# Reading a nanobody interface with pde-3

The target, from the probable 3',5'-cyclic phosphodiesterase pde-3 of Caenorhabditis elegans: RYDTRELDTDPDLAETAVWSFPIFQMSRKHPQTILSRLTYNIFQQAELFRIFKVSPIKFFNFFHALEKGYWEIPYHNRIHAADVLHGCYYLSAHPVRSTFLTPKTPDSVLTPPHPHHQHSSIMSQLSTLELMALFTAAAMHDYDHPGRTNAFLVQVEDKKAILYNDRSVLENHHAAESWKLLNKPENHFIENLDPAEMKRFRYLVLEYILATDLKQHFEIIMTFTERLTEIDVQVETDRLLIGKLLIKMADINSPTKPYGLHRQWTDRICEEFYEQGDDERRRGLPITPYMDRGDAQVAKLQDSFIAHVVSPLATAMNECGLLPILPGLDTSELIINMEHNHRKWKEQIELE

The starting binder, a 123-residue nanobody: QLQLQESGPGLVKPSETLSLTCTVSGGSIRSMEFYWGWIRQPPGKGLEWIGEIYYSGQTYYNPSLENRVTISVDTSKNQFSLKLSSVTAADTAVYYCAREMIDTSGWPHFDVRGQGTLVTVSS

A model of the two together, with the target as the first chain:
């Protein structure tokens, strides 16, 4: 179905390590295959096909089936899954200034390294199994999302809420259903992992997907902050924690993108929210704040989301040097964009 | 193929409200990936962006006009509209409706545009 030679040389995929990657333009060119194409490119760049002897046929069977299972809803669709995957790749691939990552030592100690050559990427500190788990989990993380919140599913006693006892309902659903899909023989691209690798891969994928439940957001940030002086990348649980920060930052990345990308994501999530509000109205339920299309509060929603959710994570990562800093900048472009976007929303509130 | 057609009065008196409608044919205004915008070109001058609307109703306006402009959408009629209040002779222009995408820079990119309609503000 896919010609890997064409994918290996696709110039549109050559610049995946750019934060402003034009995800919407790419999705217009490849509306049914953006996720599988991007996942293939990232797996190739990380050499995961070679290292784990991944069958390209089973790989494409799985990731194509996965992206077909995303709904045609405004926000939680296959484009969002691809965007989160791209974010995990970008955040892991660039050198970062963190003091607890092992610096790259130059070949000769007689030639002082250039400051940027002393820094390691997060990718160089994770095992290849951990990388495969992170990228796979990113692609899976919102699989079969119905465009409704956990709170809504609990309130209406949805079958998923009953099954998962009201706890991380969607995130458990995404993990369980995507894993069932992976386990079909025709989709089982991890068939060549040994039993220990398989057990660890499953554990990591589950941990990454479940970390995307925003109910765990501040606990994960606090756990990281409290351990910061003791973080050791030789310890598996500390690497897992770093990986959780990556997928979380990628999952809520929109305010850290250039304003045009941020607006597109904002308008999409707001429409999905309004669809839930319409459903609440039809059911005779109280309309959830920010979900009433007749009383749009977009600027207030974005101000609150940035101030209380995105900024705490992005700032924590930036202050310990886990965000890439492009040459010529004093701080991460994620922070620069977030502050710009936050200022625009605050100005909009003042005009109301 | 997608087509946009402006309609409305070609003459508006000073201090009154300019009102235009854009009818979209050959495609749906309910699109997750596009915005529906208004631009104008005063005589002898460049194009000026007025504003745009997402099909949800969310609007974005040129700050220099935002206190006078209202853009609305009627998805059931596949139309969107412009109202510009308190007009003066400076608002005389050719008005275009357009479909647009937002690039990474945050500036609109118009991929389909109507033929334009001249609106003259004169007593």
């Amino acid at each position: 179905r896919y010609d890997t030679r064409e994918l290996d040389t696709d110039p549109d995929l050559a610049e995946t390590a750019v934060w402003s990657f034009p995800i919407f333009q790419m999705s217009r060119k490849h509306p049914q295959t953006i996720l599988s194409r991007l996942t293939y490119n990232i797996f190739q760049q990380a050499e995961l096909f070679r290292i784990f002897k991944v069958s390209p046929i089973k790989f494409f069977n799985f990731f194509h089936a996965l992206e077909k299972g995303y709904w045609e809803i405004p926000y939680h669709n296959r484009i969002h899954a691809a965007d989160v995957l791209h974010g995990c790749y970008y955040l892991s691939a660039h050198p970062v200034r963190s003091t607890f990552l092992t610096p790259k030592t130059p070949d000769s100690v007689l030639t002082p390294p250039h400051p940027h050559h002393q820094h390691s990427s997060i990718m160089s500190q994770l095992s290849t199994l951990e990388l495969m788990a992170l990228f796979t989990a990113a692609a899976m993380h919102d699989y079969d999302h119905p465009g409704r919140t956990n709170a809504f599913l609990v309130q209406v006693e949805d079958k998923k809420a009953i099954l998962y006892n009201d706890r991380s309902v969607l995130e458990n659903h995404h993990a369980a259903e995507s894993w069932k899909l992976l386990n079909k023989p025709e989709n089982h691209f991890i068939e060549n992992l040994d039993p220990a690798e398989m057990k660890r891969f499953r554990y990591l994928v589950l941990e990454y997907i479940l970390a995307t439940d925003l109910k765990q957001h501040f606990e994960i940030i606090m756990t990281f902050t409290e351990r910061l002086t003791e973080i050791d990348v030789q310890v598996e649980t500390d690497r897992l924690l770093i990986g959780k920060l990556l997928i979380k930052m990628a999952d809520i990345n929109s305010p850290t993108k250039p304003y045009g990308l941020h607006r597109q994501w904002t308008d999409r999530i707001c429409e999905e929210f309004y669809e839930q509000g319409d459903d609440e109205r039809r059911r005779g339920l109280p309309i959830t704040p920010y979900m009433d299309r007749g009383d749009a509060q977009v600027a207030k929603l974005q101000d609150s989301f940035i101030a209380h959710v995105v900024s705490p994570l992005a700032t924590a990562m930036n202050e310990c040097g886990l965000l890439p800093i492009l040459p010529g900048l004093d701080t991460s472009e994620l922070i620069i964009n977030m502050e710009h976007n936050h200022r625009k929303w605050k100005e909009q509130i003042e005009l109301e | 193929q997608l087509q946009l057609q402006e309609s409305g009065p070609g003459l508006v008196k000073p201090s009154e409200t300019l009102s235009l409608t854009c009818t979209v044919s050959g495609g749906s205004i309910r699109s997750m990936e596009f915005y529906w915008g208004w631009i104008r070109q005063p005589p002898g001058k460049g194009l000026e962006w007025i504003g745009e609307i997402y099909y949800s109703g969310q609007t974005y306006y040129n700050p220099s006009l935002e206190n006078r402009v209202t853009i609305s959408v009627d998805t059931s009629k596949n139309q969107f509209s412009l109202k510009l209040s308190s007009v003066t002779a400076a608002d005389t222009a050719v008005y275009y409706c357009a479909r647009e995408m937002i690039d990474t820079s945050g500036w609109p990119h118009f991929d389909v545009r109507g033929q334009g309609t001249l609106v003259t503000v004169s007593s």

Numbering is sequential along each chain and follows no antibody scheme. The site is largely helical and rich in charged side chains. The nanobody's CDR2, joined by Y35 of CDR1, lies along the target helix carrying R263, D267 and E271. CDR1 also reaches target P74, in a loop, and R28, on another helix, while CDR3 touches target S20, R28, G260, L261 and R263.

All structures and binding outcomes here are computed, and none has been checked by experiment. Each candidate is made from the working design, the best so far, and compared with it.

## 1. M32L

Binder M32, in CDR1, rests against target P74, and its backbone hydrogen-bonds to target Q264 and R268. Leucine is predicted to be tolerated, without a gain, so the start remains the working design.

L32 keeps the P74 contact and the Q264 bond but loses the bond to R268, while contacts elsewhere come and go. One medium-sized hydrophobic side chain seems to cover the proline about as well as another.

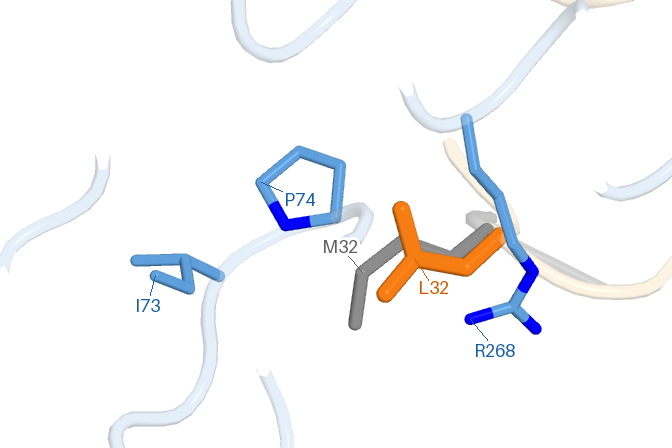
M32L beside target I73, P74 and R268, with the old side chain gray, the new one orange and target residues blue. Throughout, dashed lines are the polar contacts of just the one model drawn; the text follows the consensus of the predictions, so the two can differ.

## 2. E33Y

Binder E33, also in CDR1, lies against target R28. With tyrosine here, predicted affinity is essentially unchanged, and the mutation is set aside.

Y33 touches target S27, R28 and I79 and hydrogen-bonds to S27. However, binder R99 now sits near the like-charged R28, and binder S56 loses target E271 and Y274. These costs may cancel the added packing.

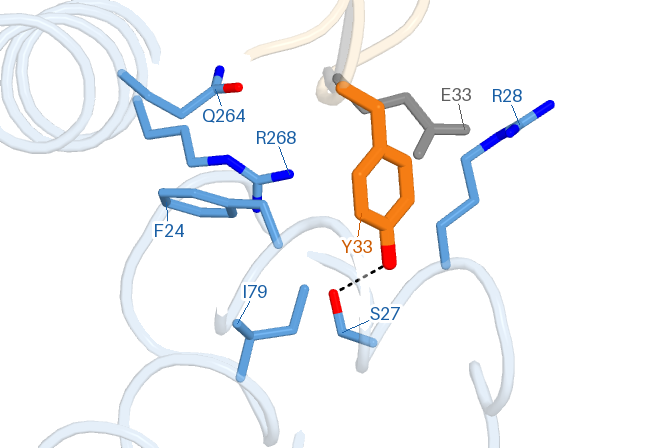
E33Y among target F24, S27, R28 and I79.

## 3. M32F

An aromatic ring replaces the binder methionine that sits on target P74. The candidate ranks better and becomes the working design.

F32 spreads across target E72, I73 and P74 and retains the backbone bond to target Q264. Aromatic rings stack well on proline, and this broader coverage of the loop, which leucine does not achieve, probably explains the gain.

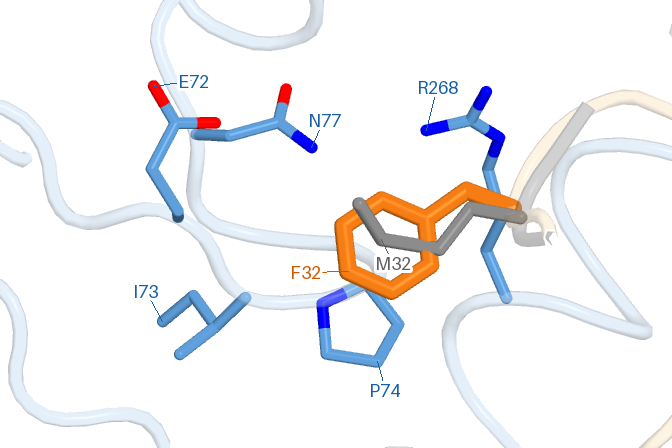
M32F with target E72, I73, P74, N77 and R268.

## 4. F32K/Q58F

Binder F32 covers the target's E72–P74 loop, while Q58 in CDR2 leans on target D267. Predicted affinity falls sharply with this pair, and neither mutation is kept.

The nanobody can no longer be placed reliably, so there are no new contacts to interpret. Lysine puts a charge where a ring sat, and phenylalanine offers an aspartate no polar partner; either or both could be responsible.

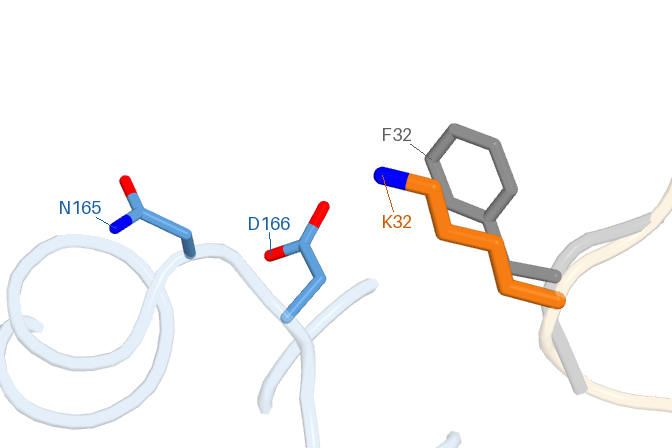
F32K, with the previous binder superposed on the new pose and target N165 and D166 drawn.

## 5. F32L/E33S

This pair shrinks binder F32, on the target's P74 loop, and E33, which in the working design forms a salt bridge with target R28. The result is expected to be a weaker binder and is dropped.

L32 reaches only P74 of that loop, and S33 trades R28 for a hydrogen bond to target R268. Since leucine matches methionine and phenylalanine beats it, losing the ring is a likely cost. The serine's share cannot be separated.

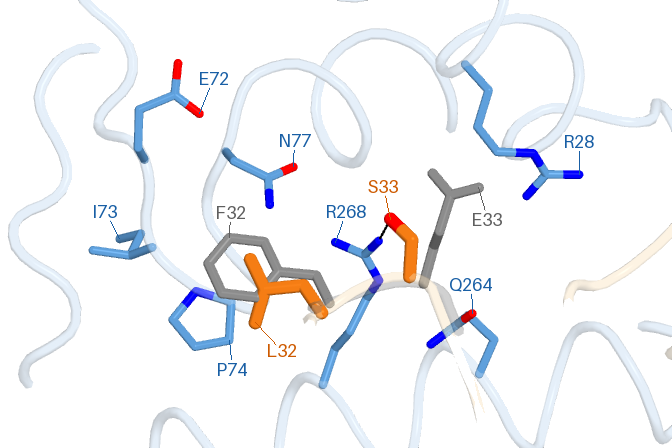
F32L/E33S with target R28, E72, I73, P74 and R268.

## 6. E33Y/Q58S

Binder E33 pairs with target R28, and binder Q58 contacts target D267. Replacing both leaves the ranking about level, so the working design stands.

Y33 settles against target F24, R28 and I79 and again bonds to S27, while S58 hydrogen-bonds to D267. Against that, the salt bridge is gone, binder R99 again approaches R28, and binder F32 loses target E72. It looks like another even trade.

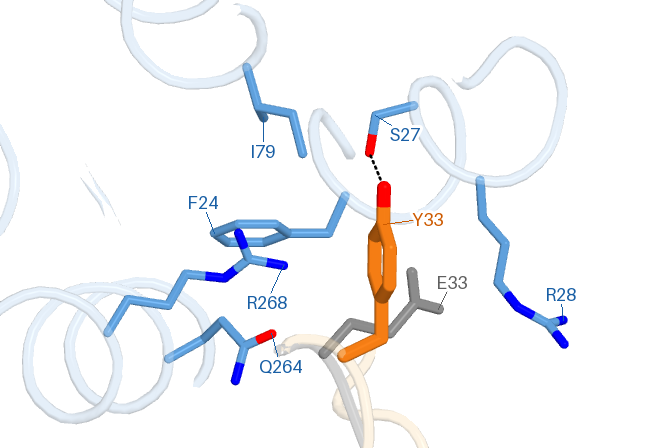
E33Y with target F24, S27, R28, I79 and R268.

## 7. E33D/M101W

Binder E33 and CDR3's M101 both lie against target R28, the glutamate through a salt bridge. Shortening the acid and enlarging the hydrophobic residue is predicted to strengthen binding greatly. Both mutations join F32 in the working design.

D33 still touches R28 but makes its salt bridge with target R268, and W101 covers target Q25 as well as R28. An indole offers a broad face to arginine and glutamine side chains, and the shorter acid may fit better between the arginines. This candidate cannot apportion the credit.

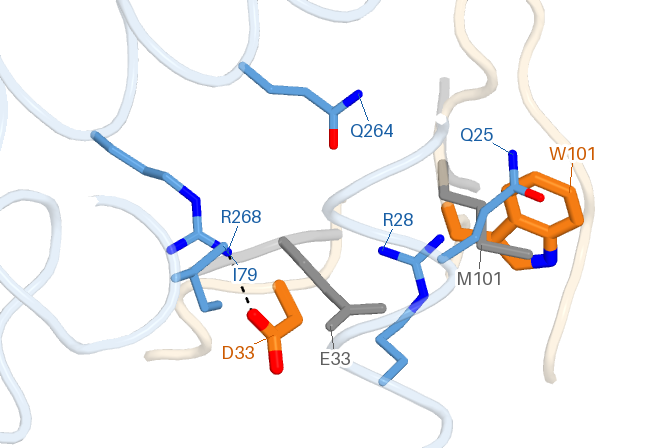
E33D/M101W with target Q25, R28, I79, Q264 and R268.

## 8. W101M/G106F

In CDR3, W101 lies over target Q25 and R28, whereas G106 only grazes target Y259, G260 and R263. The double mutant ranks far worse and is discarded.

No dependable binding orientation emerges. The indole is lost, and a phenyl ring may not fit where glycine sat, but the two effects are confounded.

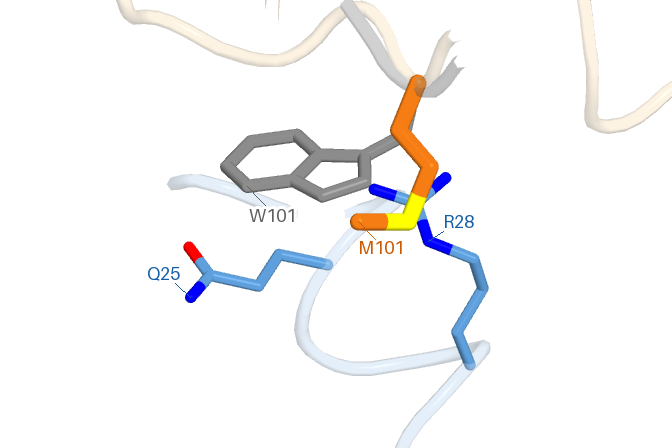
W101M beside target Q25 and R28.

## 9. Y35F/W101M

Binder Y35 nestles against target R263, Q264 and D267 and hydrogen-bonds to D267. Here it loses its hydroxyl, while binder W101, on target Q25 and R28, reverts to methionine. The combination is predicted to be severely damaging and is not carried forward.

The modelled complex is too uncertain to read. Phenylalanine cannot donate a side-chain hydrogen bond to D267, which plausibly matters, though Y35F is not tested alone.

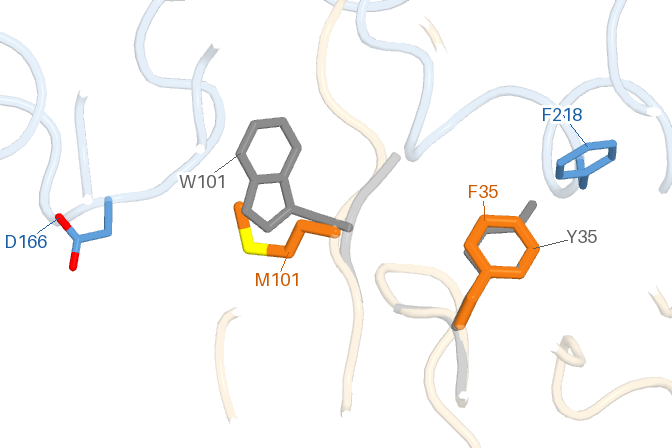
Y35F/W101M, with the previous binder overlaid on the new pose and target D166 and F218 drawn.

## 10. F32E/W101M

These mutations remove the binder rings that face the target's E72–P74 loop and its Q25/R28 patch. Predicted affinity falls steeply, and the working design keeps both rings.

Again the placement is unreliable. A glutamate near target E72 could be repelled, adding to the loss of aromatic packing, but that is an inference from chemistry alone.

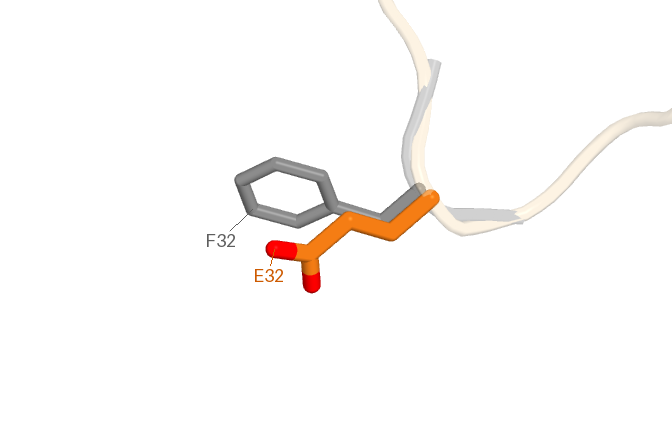
F32E, with the previous binder superposed on the new pose and no target residue near enough to draw.

## 11. W101M/D103E

Binder D103 in CDR3 makes only glancing contact with target Q25, G260, L261 and Q264. It is lengthened while binder W101, against Q25 and R28, returns to methionine. This candidate is expected to be a much weaker binder and is left behind.

With no trustworthy pose, contacts cannot explain the drop. Candidates 8 to 11 all share W101M, so none proves that its other mutation is harmful. Methionine does support a defined interface in earlier designs, so its effect may depend on its neighbours, including binder D33.

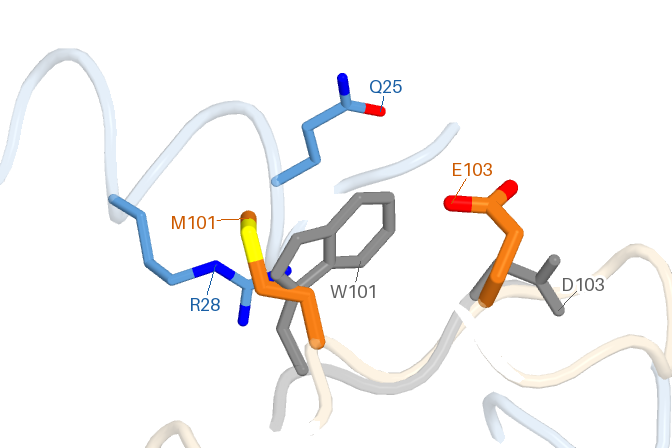
W101M/D103E with target Q25 and R28.

## 12. E52N

Binder E52, in CDR2, forms a salt bridge with target R263. A neutral asparagine is predicted to be tolerated but brings no advantage, so glutamate stays.

N52 only brushes R263, and binder Y35 also loses its contact with that arginine. The bridge as glutamate makes it apparently contributes little overall.

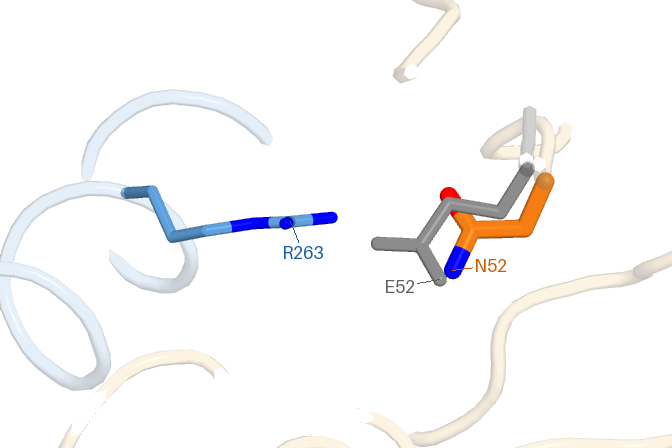
E52N next to target R263.

## 13. E52D

The same binder glutamate, paired with target R263, is now shortened with its charge intact. Predicted affinity rises, and D52 enters the working design.

The salt bridge persists, and the contacts show no change that explains the gain. Aspartate may hold the charge in place with less flexibility to lose. Because the similarly sized asparagine gives no benefit, short reach and negative charge seem to be needed together.

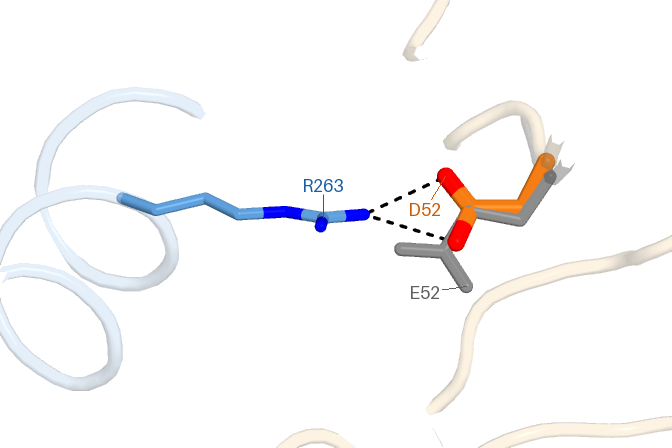
E52D next to target R263.

## 14. W101G

Glycine removes the entire side chain of binder W101, which covers target Q25 and R28. The mutation is predicted to weaken binding, and tryptophan is retained.

G101 has no stable contact with the target, and small additions elsewhere, including a backbone hydrogen bond between binder D33 and target R28, do not compensate. This single change supports a real role for the indole. The penalty is milder than in the W101M pairs, suggesting that losing the ring is not their whole explanation, although D52 may cushion the loss here.

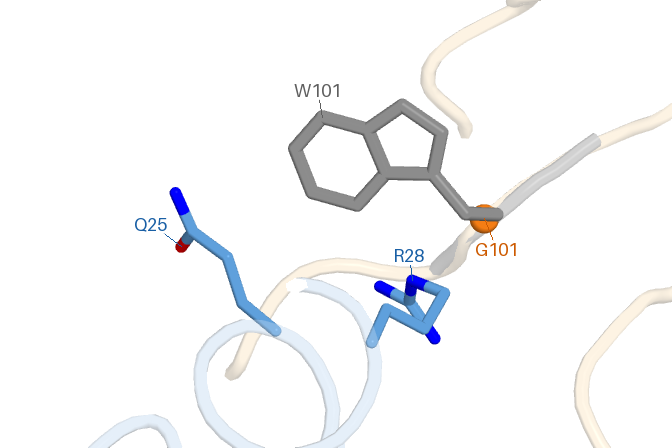
W101G beside target Q25 and R28.

## What pde-3 wants from a binder

The best design is candidate 13, carrying M32F/E33D/E52D/M101W. It ranks far better than the start, and its interface is predicted with confidence.

Its sequence: QLQLQESGPGLVKPSETLSLTCTVSGGSIRSFDFYWGWIRQPPGKGLEWIGDIYYSGQTYYNPSLENRVTISVDTSKNQFSLKLSSVTAADTAVYYCAREWIDTSGWPHFDVRGQGTLVTVSS

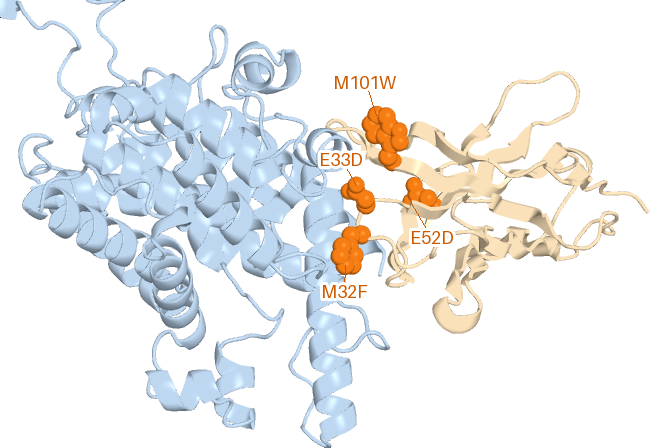
The whole final complex, with the target pale blue, the binder pale orange and side chains that differ from the start as orange spheres.

The predictions favor aromatic side chains at two binder positions: phenylalanine at 32, across the target's E72–P74 loop, and tryptophan at 101, over target Q25 and R28. They also favor short acids facing arginines, with binder D52 on target R263 and binder D33 on target R268, though D33 is supported only together with W101.

Around these, binder Y35 and Y60 hydrogen-bond to target D267, binder Y54, Y55, S56 and Q58 line the same helix, and binder I102 and T104 meet target R263/Q264 and P22/G260/L261, respectively. None of these binder residues is tested singly, so keeping them is the cautious choice.

The predictions argue against shrinking either favored ring, and show no benefit from tyrosine at binder position 33 or asparagine at 52. A charge at 32 is best avoided, and Y35F, Q58F, D103E and G106F deserve caution, though each of these changes appears only in a poorly ranked pair.